Designing a minibinder for an EthD domain-containing protein

The target is an EthD domain-containing protein from Hypocreales.

Target sequence: MATVMVLYPKTTGGLSFDMRYYVSNHMPLVVKIWGPLGLESWEVLSFDNNPDPRYYACSIFKFADTAQAEQSLAVPEASTLFEDVPNFTNITPTVILGKVTGSWSKA

Starting binder sequence: NKKKKQEKLQKKAVKAVRRLLNLPMFSDFEFQAGFAKLVKVLHDGGKGAEEALKEILAKLSPEEAEVMIEVYKELIQ

The predicted pose of the binder on its target:
Amino acid sequence: MATVMVLYPKTTGGLSFDMRYYVSNHMPLVVKIWGPLGLESWEVLSFDNNPDPRYYACSIFKFADTAQAEQSLAVPEASTLFEDVPNFTNITPTVILGKVTGSWSKA
Amino acid sequence: NKKKKQEKLQKKAVKAVRRLLNLPMFSDFEFQAGFAKLVKVLHDGGKGAEEALKEILAKLSPEEAEVMIEVYKELIQ
């Protein structure tokens, strides 16, 4: 199992982030492109009421394994996802991939 | 053959991602957006690939640029 995290750091200046577009417009596009490649779930976190000054928002994408996450980052259609970012934010995100080395879930 | 070339490109693009994930430059959004654009350009026939590569290289250190040039040569084989 692997996780792709997209982090939107707080920067100086006039930040804008359209959370409704991100959840309602961007995420369906992510599912359309990455769903066939092994995306299992997405979650979006808002930090509006969080005193942490480092991040405005993040998204967590879970994939079945590292190979599917790598493939998802390498497909030509991924350019569509990156090109959509200015439609909801002027924040430059950081995108990181992690291999899951331990987990627990209540089933 | 066009489908076969695109499948070969995708295998190389996955290998490129696997190699690049271990480097700090990969977490940078401008790098990832540029890399995705390069893959898209190559997928669509390759016109403009050198310009897409130059945009990526413009923000890289000399050491990072050497890695990216090696990746590019692999992608266009």

The structures and binding effects described here may be plausible, but all are computed and none is measured.

1. The binder mutations L21Y and V39I leave predicted affinity about level with the starting design, which remains the running best. In helix 1, L21 rests against target E70 and L97, whereas tyrosine keeps only L97. In helix 2, isoleucine meets target P76 just as valine does. Elsewhere, binder Q32 loses its hydrogen bond to the backbone of target V95, and binder A33 loses touch with target F82. Both mutations seem tolerated, although opposing effects could cancel.

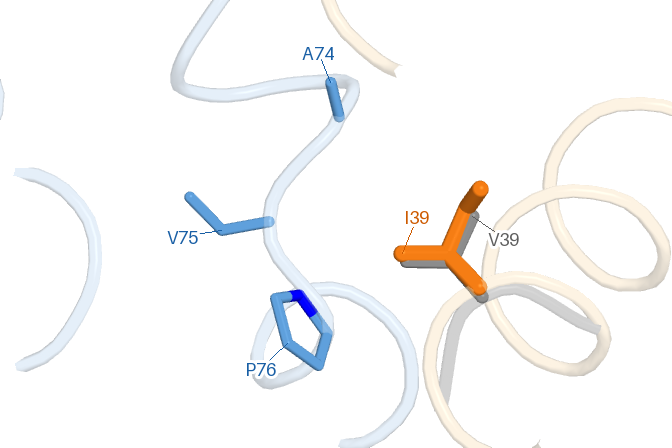
V39I beside target A74, V75 and P76, with the old side chain in gray, the new one in orange and the target's residues in blue. These views use one predicted model apiece and draw its polar contacts as dashes; some don't hold up in repeat predictions, and the text doesn't count them.

2. With V39E, predicted affinity falls sharply, and no reliable bound structure emerges. Valine offers a nonpolar surface to the ring of target P76. Glutamate would put a charge there, and the cost of stripping water from it is a likely explanation.

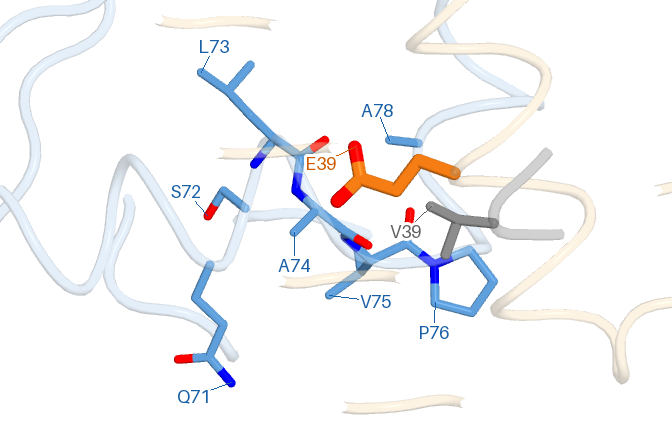
V39E, overlaid on the earlier design's pose, near target L73, A74, V75 and P76.

3. A33L brings a large rise in predicted affinity and becomes the running best. Both alanine and leucine touch target F82 from helix 2, but leucine can probably cover more of the aromatic ring. That appears to outweigh the loss of binder Q32's hydrogen bond to target V95 and of binder V17's contact with target L73. Binder Q10 also picks up target V75.

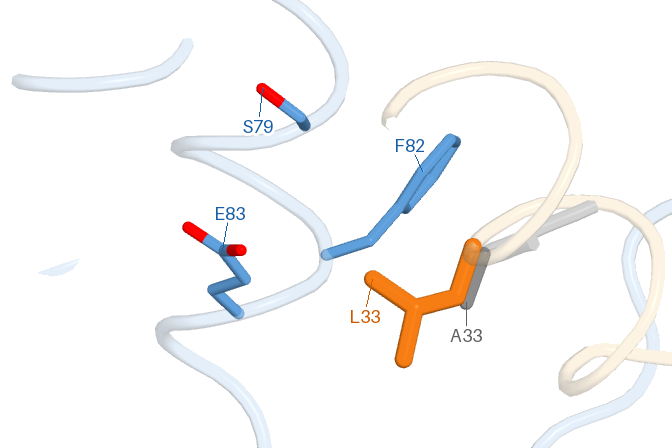
A33L with target S79, F82 and E83.

4. Predicted affinity falls steeply when A13V and L33I are made together, and the complex cannot be modelled with confidence. In the running best, binder A13 only grazes target A74, while L33 lies against target F82. Both replacements branch at the first side-chain carbon, which suits a helix less well and puts bulk close to the backbone. Either could be responsible.

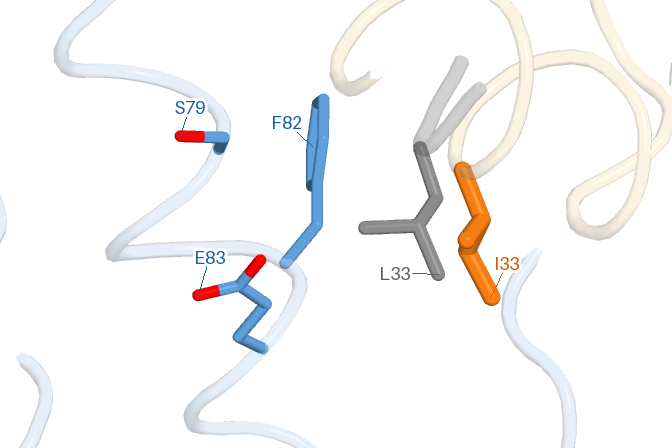
L33I with target S79, F82 and E83.

5. Q10M causes a large fall in predicted affinity. From helix 1, glutamine touches target V75 and hydrogen-bonds to the backbone of target A74. Methionine lies along A74, V75 and P76 but cannot supply that bond. The polar link seems to be worth more here than broader nonpolar contact.

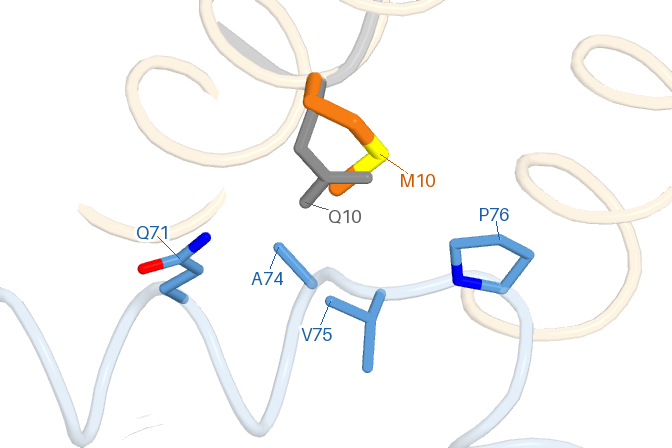
Q10M with target Q71, A74, V75 and P76.

6. Predicted affinity falls with V17L. Valine sits in helix 1 against target E70 and A74, and leucine extends this to L73. However, binder Q10 loses both its hydrogen bond to A74 and its contact with target V75. The longer side chain may nudge the helix, gaining one contact at a neighbor's expense.

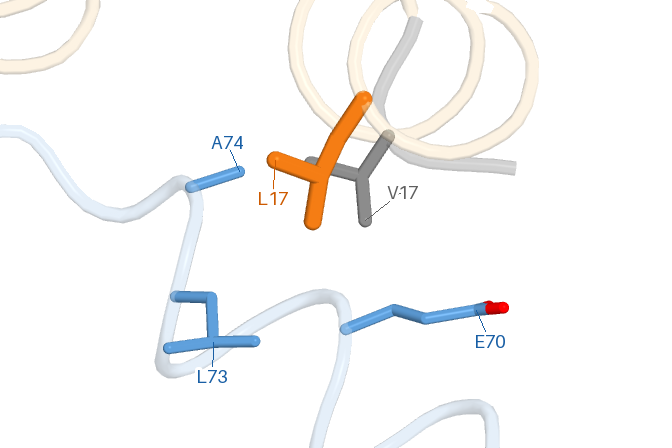
V17L with target E70, L73 and A74.

7. The next design pairs F29W with H43L, and predicted affinity falls a long way, leaving no trustworthy pose. These positions lie toward opposite ends of helix 2, with F29 against target F82, V85, T92 and P93, and H43 against target P76. Tryptophan may be too bulky, or leucine may be a poor substitute for the histidine ring. This design cannot separate the two.

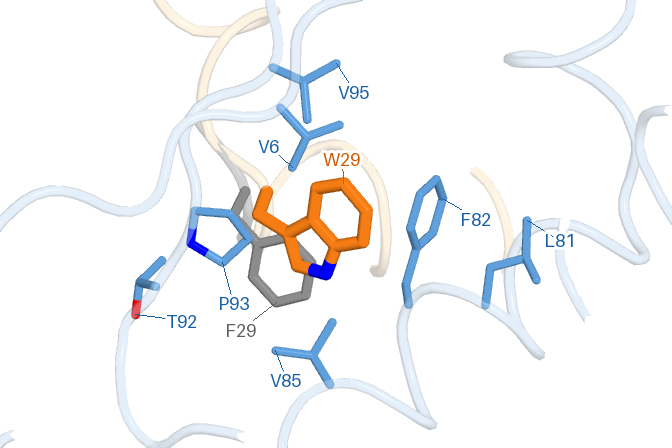
F29W among target F82, V85, T92 and P93.

8. For L33K, predicted affinity falls. Lysine still reaches target F82, and binder V17 regains target L73. A flexible chain with a charged tip is presumably a poorer partner for the ring than compact, branched leucine.

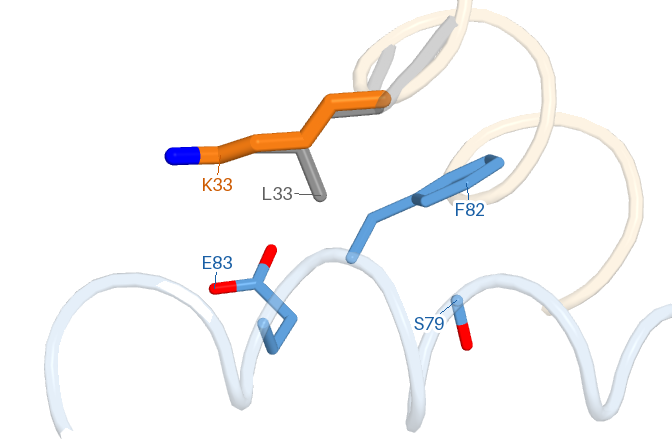
L33K with target S79, F82 and E83.

9. L33M also makes predicted affinity fall, this time sharply. Methionine keeps the contact with target F82, so the contacts alone do not explain the loss. Since even charged lysine costs less, nonpolar character cannot be the whole story, and leucine's particular shape probably matters.

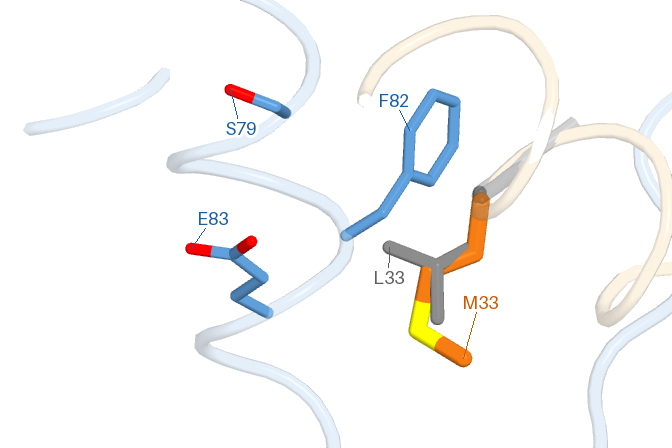
L33M with target S79, F82 and E83.

10. A steep fall in predicted affinity follows R18Y. In helix 1, arginine both lies against target E70 and forms a salt bridge with it. Tyrosine preserves the contact but has no positive charge, which suggests that the charge pairing is what makes this position valuable.

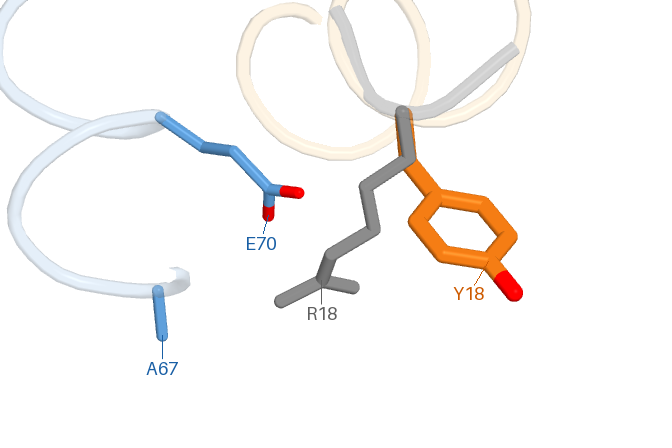
R18Y with target A67 and E70.

11. With F29Y, predicted affinity rises, and this design becomes the running best, with L33 carried forward. The ring keeps its contacts with target F82, V85, T92 and P93, while the added hydroxyl allows a hydrogen bond to the backbone of F82. That bond plausibly accounts for the gain, even though binder A36 loses contact with F82.

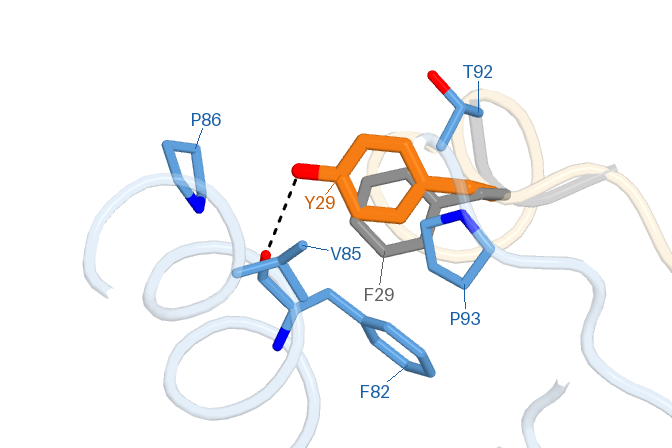
F29Y among target F82, V85, P86, T92 and P93.

12. K40Y produces a large fall in predicted affinity. Lysine and tyrosine both meet target P76 from helix 2, so the contacts offer no clear reason. Aromatic rings often stack well on proline, but this site may prefer a flexible or positively charged side chain.

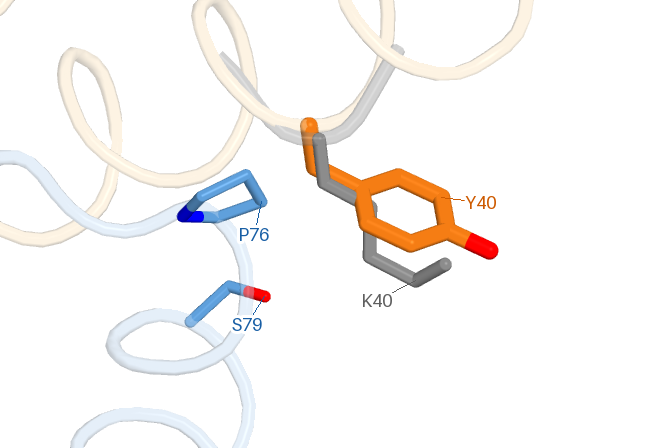
K40Y with target P76 and S79.

13. Predicted affinity falls with V39A. Where valine sits snugly against target P76, alanine only brushes it and A74, and binder Q10 loses its hydrogen bond to the A74 backbone. Taken with the glutamate and isoleucine designs, this suggests that position 39 needs a nonpolar side chain long enough to reach the proline.

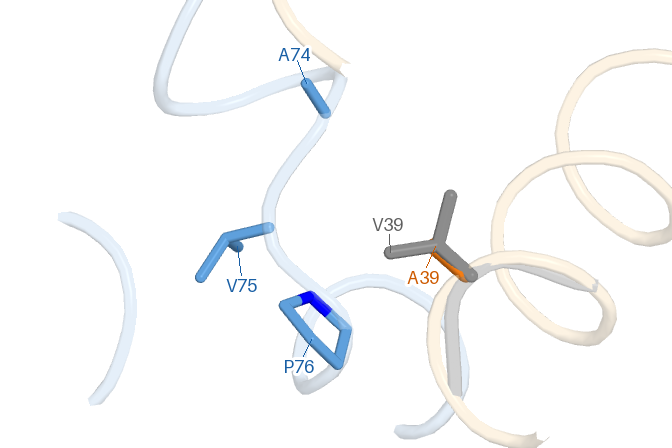
V39A with target A74, V75 and P76.

14. When Y29G and K37R are combined, predicted affinity rises, and both pass into the running best. Glycine gives up the tyrosine's ring contacts and its bond to target F82, but forms a backbone-to-backbone hydrogen bond with target P93, perhaps because the helix can approach more closely. Further along helix 2, K37 merely touches target E83, whereas arginine adds a salt bridge. Binder V17 also recovers target L73. Neither mutation can be credited alone, but the ring at 29 appears dispensable in this combination.

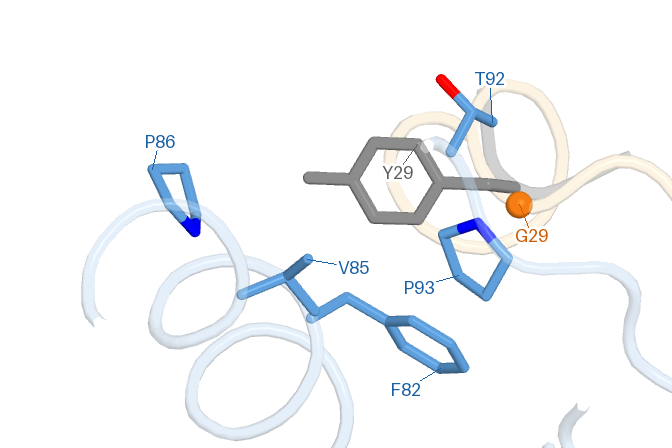
Y29G with target F82, V85, P86, T92 and P93.

15. R37E and K40R together make predicted affinity fall. Glutamate replaces the salt bridge to target E83 with a negative charge close to that acidic residue. R40 keeps target P76 and adds a hydrogen bond to target S79. Elsewhere, binder F35 gains target A74, while binder F26 and L33 lose target L73 and E83, respectively. Repulsion is the likeliest cause of the fall, though the effect of R40 alone is unknown.

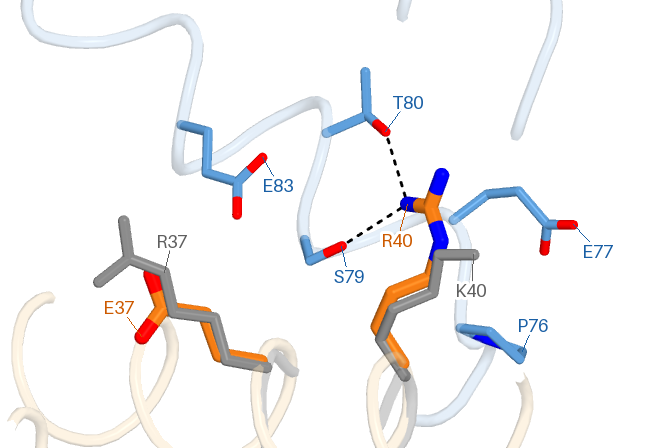
K40R and R37E with target P76, S79 and E83.

16. With L21I and A36Y, predicted affinity falls sharply. Isoleucine keeps leucine's contact with target L97. A36 fits against target A78 and S79, and tyrosine also reaches L73 and F82, hydrogen-bonding to the L73 backbone. Yet binder F26 loses L73, binder L33 loses target E83, and binder S27 loses its backbone hydrogen bond with target V95. The large ring may wedge the surfaces apart, although L21I could contribute.

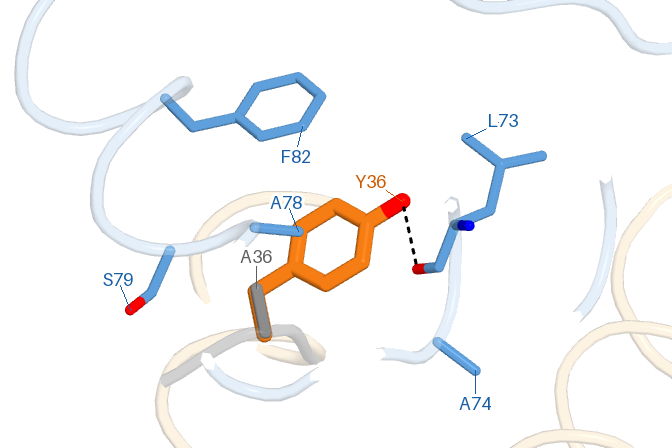
A36Y with target L73, A74, A78, S79 and F82.

The best design overall is design 14, which differs from the start by F29G, A33L and K37R. Its predicted affinity is far higher than the starting design's, and its interface is modelled with confidence.

Final binder sequence: NKKKKQEKLQKKAVKAVRRLLNLPMFSDGEFQLGFARLVKVLHDGGKGAEEALKEILAKLSPEEAEVMIEVYKELIQ

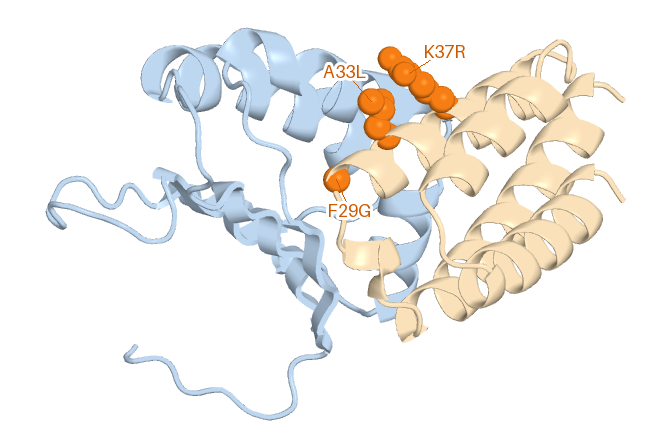
The whole final complex, with the target in pale blue, the binder in pale orange and the side chains that differ from the start as orange spheres.

Against this target, the predictions favor closely fitted nonpolar contacts supported by specific polar ones. In binder helix 2, they favor leucine at 33 against target F82 and a medium-sized nonpolar residue such as valine at 39 against target P76, with K40 and H43 retained alongside. Position 36 is probably best kept small. In helix 1, they favor valine over leucine at 17, and glutamine at 10 to bond with the backbone of target A74.

The favored design pairs binder R18 with target E70 and binder R37 with target E83. It also makes backbone hydrogen bonds from binder S27 to target V95 and from binder G29 to target P93. At 29, tyrosine is preferred to phenylalanine, and glycine does better still when accompanied by R37.

The predictions argue against acidic residues facing target P76 or E83, methionine at binder positions 10 or 33, and tyrosine at 18 or 40. Extra bulk calls for particular caution where it gains contacts of its own but displaces the binder's existing hydrogen bonds.